Shaping an antibody Fv against a Dysosmobacter DUF739 protein

The target is a DUF739 family protein from Dysosmobacter, or possibly one domain of it. The binder is an antibody Fv, with each chain numbered sequentially.

Target sequence: MKIPRYGKLSARLRELGLSQTDLAYALHLSPGAISQRMQGNTAWNIEEMYRTMELCRISPEEMHIYFPDPATQRGRRSA

Starting binder: VH: DVQLQESGPGLVKPSQSLSLTCTVTGYSITSALFLNWIRQFPGNKLEWMGYITVSGSTYYNPSLKSRISITRDTSKNQFFLQLNSVTTEDTATYYCAIRDGYIDYWGQGTLVTVSA VL: DIVLTQSPTIMSVSPGEKVTLTCSASSSVSNRDMYWYQQKPGSSPKVWIYSASNLASGVPARFSGSGSGTSYSLTISSMEAEDAASYFCLQHGQYPPTFGGGTKLELK

Backbone model:
């Protein structure tokens, strides 16, 4: 896939002047751990997602845009 | 208008704790991405000390690690700095600052002198 | 920690001259994470240039910023009296965020 799974989130960080390092330390994670999550190599837990949404001013209704379900990205699972 | 005002003692004795308050008007600190403390030493060198985030998470400069504590009181729209075990090398002008995207809001600064 | 080096510590410049202030990083910094601050005596620092090259609101067009990796600069195309101030670079791409030592720009 040419577009990163978390490309919308990356663009949002850029809009807000936040580095991935800013996000990492705000979540009490290492920069490497955030990089692995952003690459889709490790999972976000629900608490990390909500804290990221607070920092990035993402509403709960927008969560699917910034944290897409991998099953939804590969195709419709339940449709 | 957004305004930040630092307050606290201007003189602190060595080995004691330095405590400062940042009072914010015109901006809700519950909206701030980062609520920061920065200090400027004689000779103009700036040091970022730490922050508290919108979610209440803190991160401190490792140079200050076990000596520093940053807290907030959202009902008073204030956040606080405590620096323990101060020495004369902690003499500086202390600023509170809010980072909100590419926009910074800074207080005017307060000089704290650490002297016997 | 990333050390940001600004030299010289003081620079005296005549009105109308071009000014180039430099900031060297001890290791590579993304240009998105490099900021410049202006500070006048008796005032707090203000963001002057963000993400290496973007002027903050209200900054005169005679200012510009450039750089990447370990080498960054702030340029004033024609020095004016109001530009006399101290200028600091800041990086926040690697924690802790660190400031350069500053350059005091004086009018000759």
């Amino acid at each position: 896939m040419k577009i990163p799974r978390y490309g919308k989130l990356s663009a949002r960080l850029r809009e807000l002047g936040l580095s991935q390092t800013d996000l990492a330390y705000a979540l009490h994670l290492s920069p490497g751990a955030i990089s692995q999550r952003m690459q889709g190599n490790t999972a976000w837990n629900i608490e990390e997602m909500y804290r990221t949404m607070e920092l990035c001013r993402i509403s709960p209704e927008e969560m699917h845009i910034y944290f897409p379900d991998p099953a939804t990205q590969r195709g419709r699972r339940s449709a | 208008d957004v305004q930040l005002q630092e307050s606290g003692p201007g003189l602190v004795k060595p080995s004691q704790s330095l405590s400062l308050t940042c009072t914010v008007t015109g901006y809700s600190i519950t909206s701030a991405l980062f609520l920061n403390w920065i200090r400027q030493f004689p000779g103009n060198k700036l040091e970022w000390m730490g922050y508290i985030t919108v979610s209440g998470s803190t991160y401190y400069n490792p140079s200050l690690k076990s000596r520093i504590s940053i807290t907030r009181d959202t009902s008073k729209n204030q956040f606080f700095l405590q620096l323990n075990s101060v020495t004369t090398e902690d003499t500086a002008t202390y600023y509170c600052a809010i980072r909100d995207g590419y926009i910074d809001y800074w207080g005017q600064g307060t000089l704290v002198t650490v002297s016997a | 920690d990333i050390v940001l080096t600004q030299s010289p510590t003081i620079m005296s410049v005549s009105p109308g001259e071009k000014v180039t202030l430099t900031c060297s990083a001890s290791s590579s910094v993304s240009n998105r994470d490099m900021y410049w601050y202006q500070q006048k005596p008796g005032s707090s620092p203000k963001v002057w240039i963000y993400s290496a090259s973007n002027l903050a609101s209200g900054v005169p067009a005679r200012f510009s910023g450039s750089g990447s990796g370990t080498s960054y600069s702030l340029t004033i195309s024609s020095m004016e009296a109001e530009d006399a101030a101290s200028y600091f670079c800041l990086q926040h791409g690697q924690y802790p965020p660190t400031f350069g030592g500053g350059t005091k720009l004086e009018l000759k």

The site covers target Arg14 to His28, where helical segments alternate with loops, and a second patch around Glu54, Leu55 and Arg57. It mixes charged side chains with exposed leucines and a tyrosine. Every structure here is a model, and every binding outcome is predicted from those models rather than measured. The starting binder is the first working design, and each candidate is made from the working design and compared with it.

The first candidate combines VL Asp33Glu, Tyr35Phe and His92Gln. After these changes, the binder is predicted to bind more loosely. His92 originally hydrogen bonds to target Asp22 and, through its backbone, to Ser19, while Asp33 and Tyr35 only graze target Ser19 and Gly17. The variant has no reliable modelled position, so the loss cannot be traced to one change.

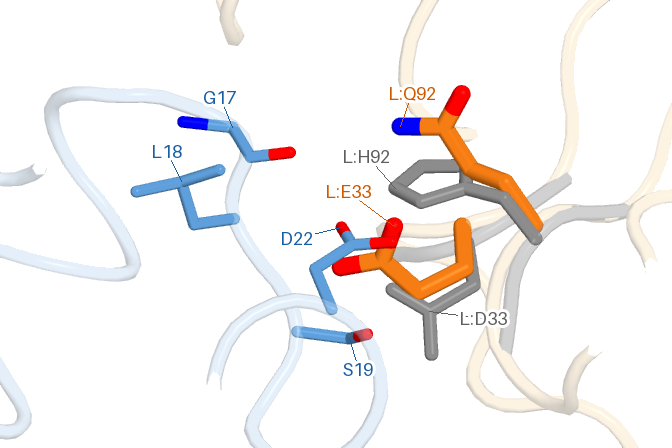
VL His92Gln and Asp33Glu are laid onto the earlier pose near target Ser19 and Asp22, with old side chains gray, new ones orange and target residues blue. The close-ups each come from a single predicted structure, whose polar contacts are dashed; a bond that most other predictions lack is treated as absent in the text.

The predicted affinity of the VH Gly101Arg variant comes out about even with the working design. Glycine only brushes target Leu16, whereas arginine lies against it and forms a salt bridge with Glu15. Exposed salt bridges often add little because water already satisfies both charges, which may apply here. The change is not kept.

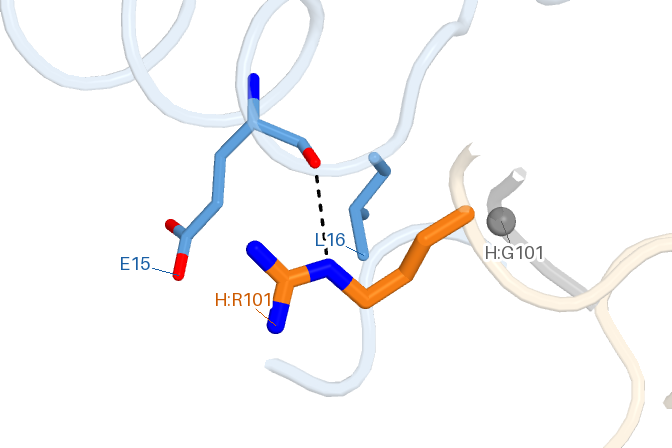
VH Gly101Arg is shown with target Glu15 and Leu16.

Following VH Asp100Trp, VH Gly101Gln and VL His92Tyr, the binder is expected to bind far less tightly. The changes remove Asp100's salt bridge to target Arg57, replace the histidine that bonds to Asp22, and add bulk at all three positions. Lost pairing or crowding could be responsible, but the model settles on no dependable arrangement.

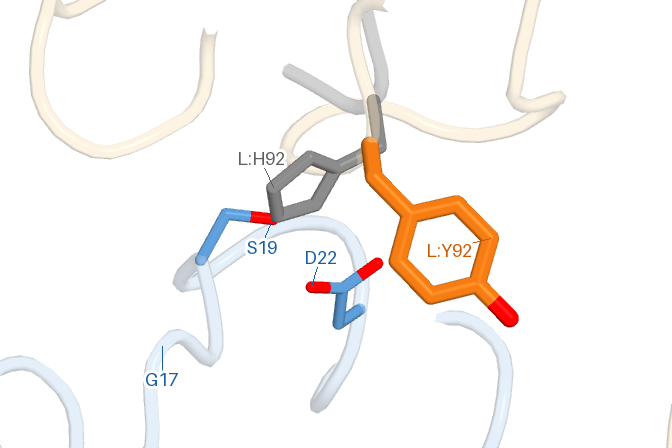
VL His92Tyr is laid onto the earlier pose beside target Gly17, Ser19 and Asp22.

In the next candidate, VH Leu33His and VL His92Lys boost predicted binding. Leu33 rests against target Leu55, while histidine reaches Leu16, Leu18, Leu55 and Arg57. A flat, partly polar ring plausibly suits leucines bordered by a charge. Lys92 gives up the old hydrogen bonds and only skims target Thr21 and Asp22, and VH Thr58 and Tyr59 gain contacts with target His28. The credit cannot be divided from this comparison, and both changes enter the working design.

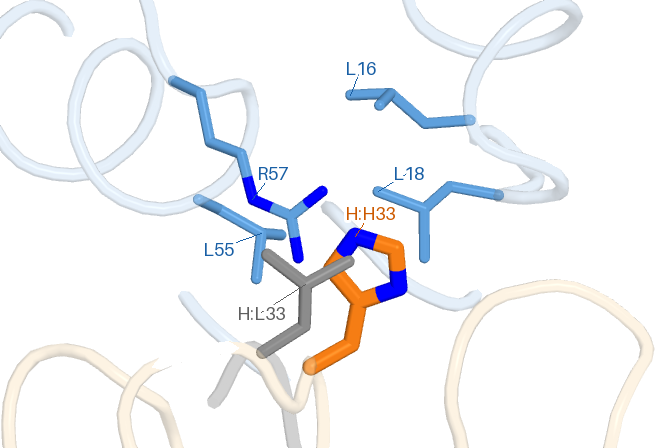
VH Leu33His is shown among target Leu16, Leu18, Leu55 and Arg57.

After VH Val54Phe, the binder is predicted to bind more loosely. Phenylalanine presses against target Glu54 and Leu55, which valine now hardly reaches. However, VH Ser55 loses its contact with Glu54, and VH Ser57 its hydrogen bond to the target Ala26 backbone. The larger ring may gain its contact by displacing the rest of the loop.

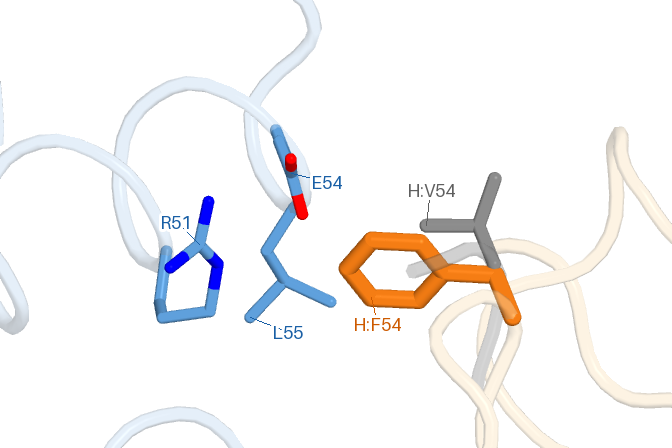
VH Val54Phe is shown with target Arg51, Glu54 and Leu55.

With VH Tyr59Glu and Gly101Ile, predicted affinity comes out far behind. Tyr59 lies against target Tyr25 and His28, and Gly101 sits lightly by Leu16 and Gly17. Glutamate trades an aromatic face for a charge, and branched isoleucine restricts a flexible backbone. Either could matter, and no trustworthy model of the complex emerges to decide.

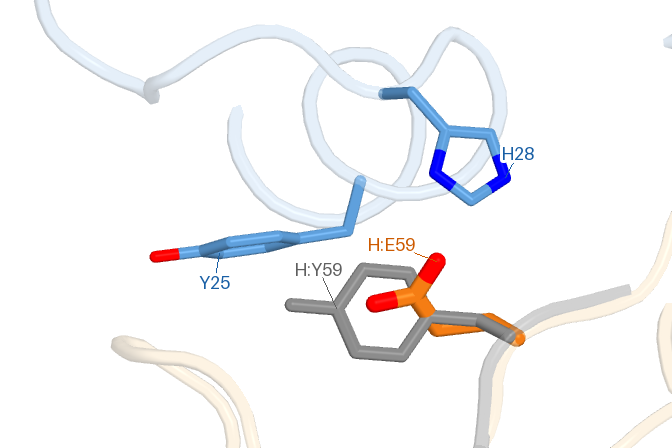
VH Tyr59Glu is laid onto the earlier pose near target Tyr25 and His28.

Following VL Asp33Ile, the binder is expected to bind far less tightly. In the working design, this aspartate hydrogen bonds to target Thr21, which isoleucine's side chain cannot do. The variant cannot be placed with confidence, but this lone change suggests that the position needs a polar partner for the threonine.

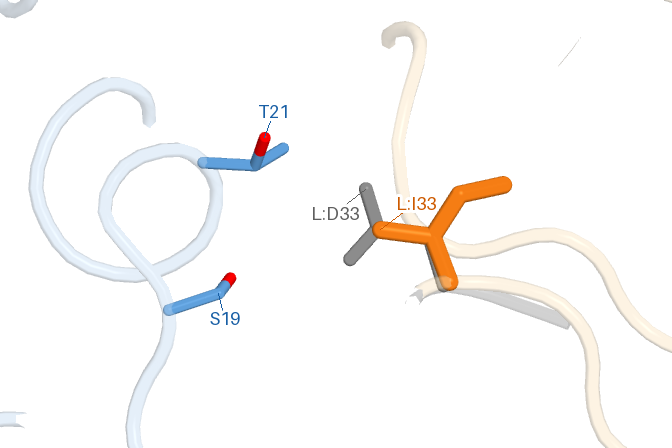
VL Asp33Ile is laid onto the earlier pose beside target Ser19 and Thr21.

In this binder, VH Tyr102Asp leaves predicted binding about the same. Tyrosine rests on target Gly17, and the shorter aspartate scarcely reaches it. That ring contact apparently contributes little, and the working design stays as it is.

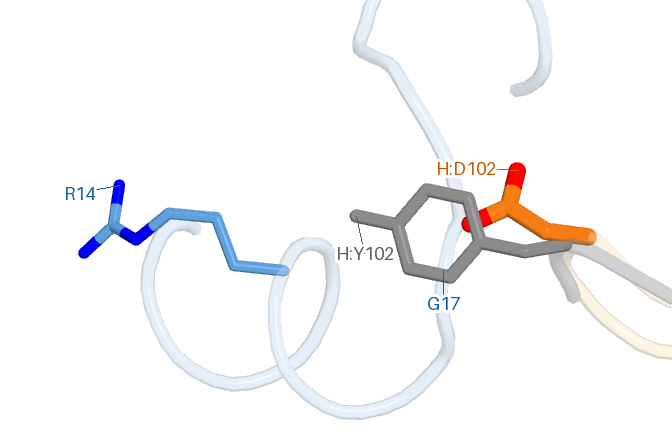
VH Tyr102Asp is shown with target Arg14 and Gly17.

After VH Val54Ser and Tyr59Ser, the binder is predicted to bind more loosely. Ser54 keeps a faint contact with target Glu54 but none with Leu55. Ser59 exchanges the ring's contacts with target Tyr25 and His28 for a hydrogen bond to the Tyr25 backbone. The new bond may not repay the surface lost across the two positions.

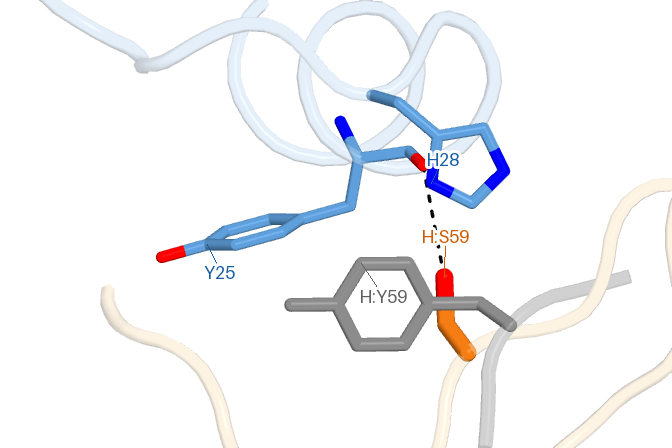
VH Tyr59Ser is shown with target Tyr25 and His28.

The predicted affinity of the variant with VH Tyr59Asn, VH Tyr102Lys and VL Gln94Asn comes out ahead. Asn59 replaces the ring contacts with a hydrogen bond to the target Tyr25 backbone, Lys102 lies on target Gly17 as tyrosine did, and Asn94 stays at the fringe of Tyr25. Serine made the same kind of bond at VH 59, so that bond alone does not explain the gain. All three changes are carried forward together.

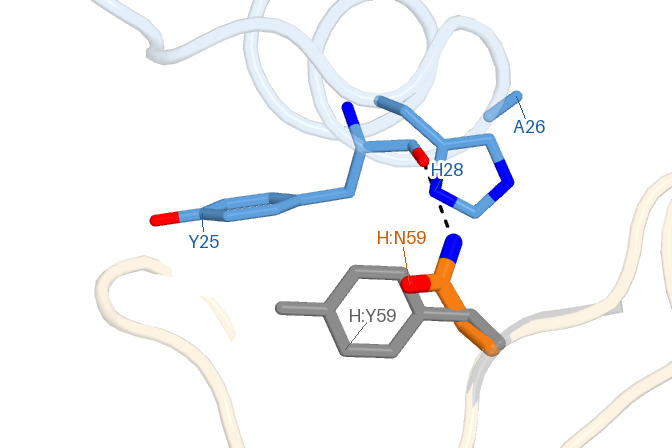
VH Tyr59Asn is shown with target Tyr25, Ala26 and His28.

Following VH Phe34Trp, VH Asp100Tyr and VL Tyr95Val, the binder is expected to bind about as tightly as the working design. Trp34 adds target Leu55 to phenylalanine's contacts with Leu18 and Asp22. Tyr100 gives up the Arg57 salt bridge but lies against Arg57 and Leu16. Val95 still touches target Tyr25, without the backbone hydrogen bond. VH Tyr51, Ser57 and Thr58 also lose bonds to target Ala26 and His28, so gains and losses may cancel. None of the three is kept.

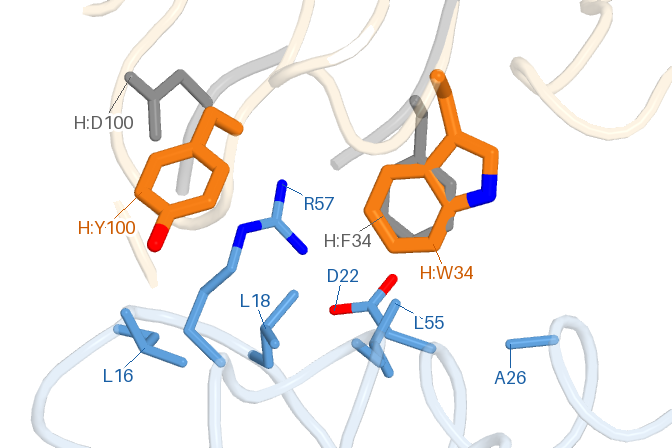
VH Phe34Trp and Asp100Tyr are shown with target Leu16, Leu18, Asp22, Leu55 and Arg57.

Together, VH Ser57Gln and VL Tyr95His reduce predicted binding. Ser57 hydrogen bonds to both target His28 and the Ala26 backbone, while the longer glutamine leans on His28 and keeps only that bond. His95 retains tyrosine's contacts with target Tyr25. The lost Ala26 bond is a plausible cause, though the smaller ring at VL 95 may contribute.

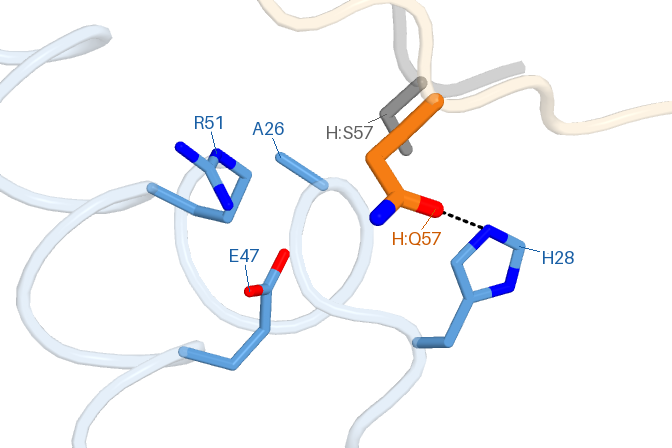
VH Ser57Gln is shown with target Ala26, His28, Glu47 and Arg51.

After VH Arg99Leu and VL Tyr95Ser, the binder is predicted to bind far more loosely. Arg99 forms a salt bridge with target Asp22 and a hydrogen bond to the Gly17 backbone, neither of which leucine's side chain can supply. Serine also removes the ring lying against target Tyr25. The variant's placement is too uncertain to tell which loss matters more.

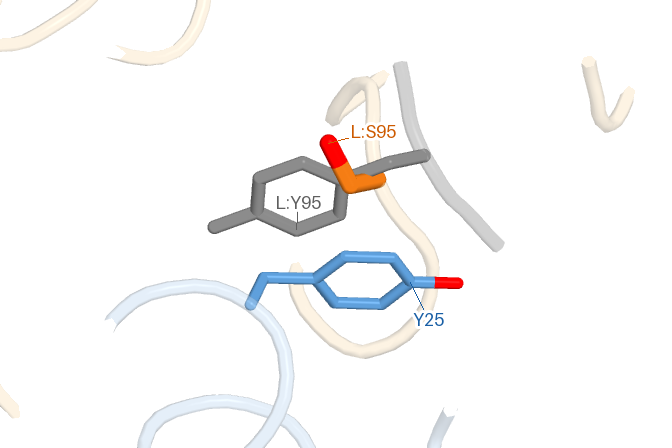
VL Tyr95Ser is laid onto the earlier pose beside target Tyr25.

The predicted affinity of the VH Thr53Phe variant comes out far behind. Threonine just grazes target Ala26, whereas phenylalanine presses on Ala26 and Leu55. Meanwhile VH His33 loses target Leu18, and VH Ser57 and Arg99 lose their bonds to the target backbone. The ring probably acts as a wedge where there is little room.

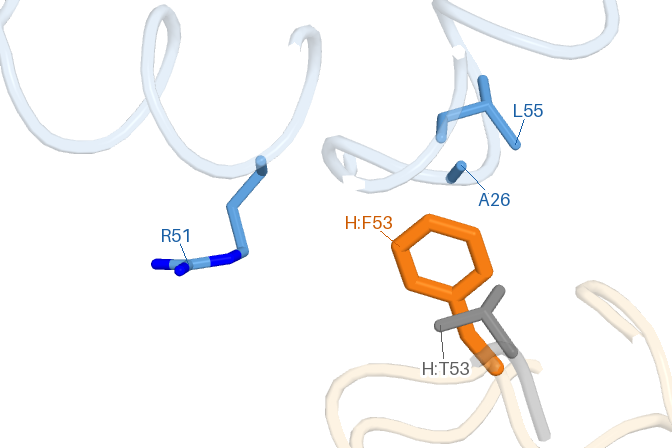
VH Thr53Phe is shown with target Ala26, Arg51 and Leu55.

Following VH Phe34Tyr and VL Tyr95Trp, the binder is expected to bind far less tightly. Phe34 sits against target Leu18 and Asp22, and Tyr95 against Tyr25. No convincing complex is found for the variant. Tryptophan was tolerated at VH 34 alongside a smaller VL 95, so size at VH 34 alone is an unlikely cause. A buried hydroxyl there, or crowding at VL 95, could be to blame.

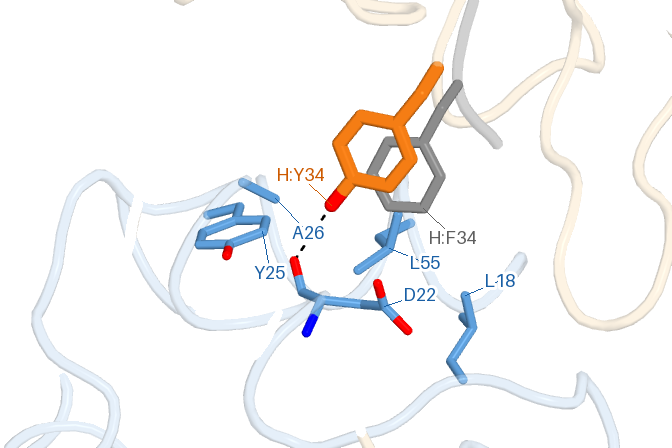
VH Phe34Tyr is laid onto the earlier pose among target Leu18, Asp22, Tyr25, Ala26 and Leu55.

In this binder, VH Asp104Gln boosts predicted binding. Neither side chain makes steady contact with the target, so the contacts do not explain the result. Removing a negative charge might affect the loop's shape or the overall electrostatics. The change joins the working design.

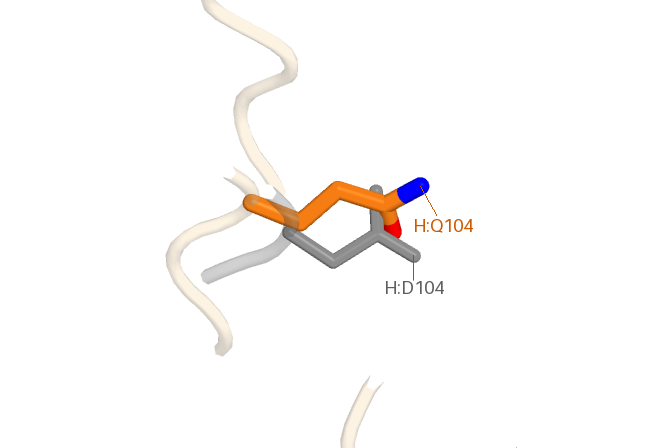
VH Asp104Gln is shown with no target residue close enough to draw.

After VH His33Leu, which restores the starting residue, the binder is predicted to bind far more loosely. Histidine touches target Leu16, Leu18 and Leu55 and now hydrogen bonds to the Leu55 backbone. Leucine keeps only Leu18, and new contacts from VH Val54 and Ser55 do not compensate. This isolates the histidine's value, which probably lies in pairing broad contact with a hydrogen bond.

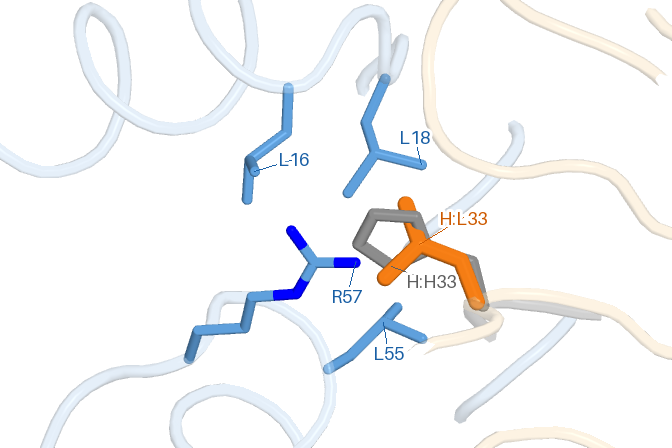
VH His33Leu is shown with target Leu16, Leu18, Leu55 and Arg57.

The best design overall carries VH Leu33His, Tyr59Asn, Tyr102Lys and Asp104Gln, with VL His92Lys and Gln94Asn. It is predicted to bind far better than the start, and its interface is modelled with confidence.

Final binder: VH: DVQLQESGPGLVKPSQSLSLTCTVTGYSITSAHFLNWIRQFPGNKLEWMGYITVSGSTNYNPSLKSRISITRDTSKNQFFLQLNSVTTEDTATYYCAIRDGKIQYWGQGTLVTVSA VL: DIVLTQSPTIMSVSPGEKVTLTCSASSSVSNRDMYWYQQKPGSSPKVWIYSASNLASGVPARFSGSGSGTSYSLTISSMEAEDAASYFCLQKGNYPPTFGGGTKLELK

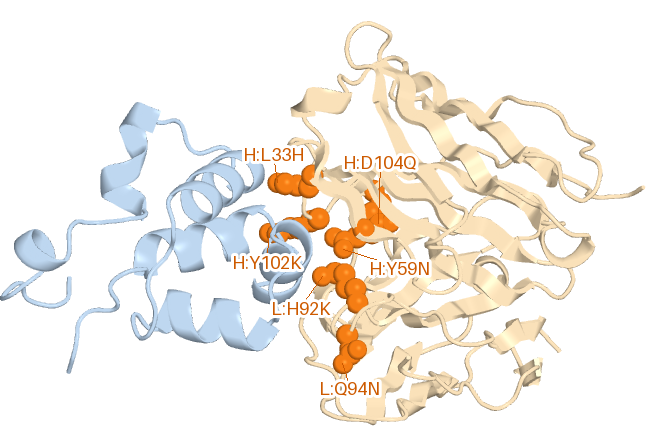
The final complex is shown with the target pale blue, the binder pale orange and side chains that differ from the start as orange spheres.

The predictions favor a binder that covers the target's leucines while satisfying the polar groups around them. The clearest preferences are histidine at VH 33, spanning target Leu16, Leu18 and Leu55, and aspartate at VL 33, bonding to Ser19 and Thr21. In the final model, VH Arg99 and VL Lys92 both pair with target Asp22, VH Phe34 covers Leu18, and VL Tyr95 lies against Tyr25. Short polar side chains at VH 57 and 59 bond to the target backbone at Ala26 and Tyr25. These last six positions were only changed in combinations, so their individual roles are less certain.

VH Asp100 pairs with target Arg57, although tyrosine was tolerated there in one combination. VH 102 accepts quite different side chains, and glutamine is favored over aspartate at VH 104. The predictions argue against bulky rings at VH 53 and 54, a hydrophobic residue at VL 33, and, more generally, extra contact that costs hydrogen bonds to the target backbone.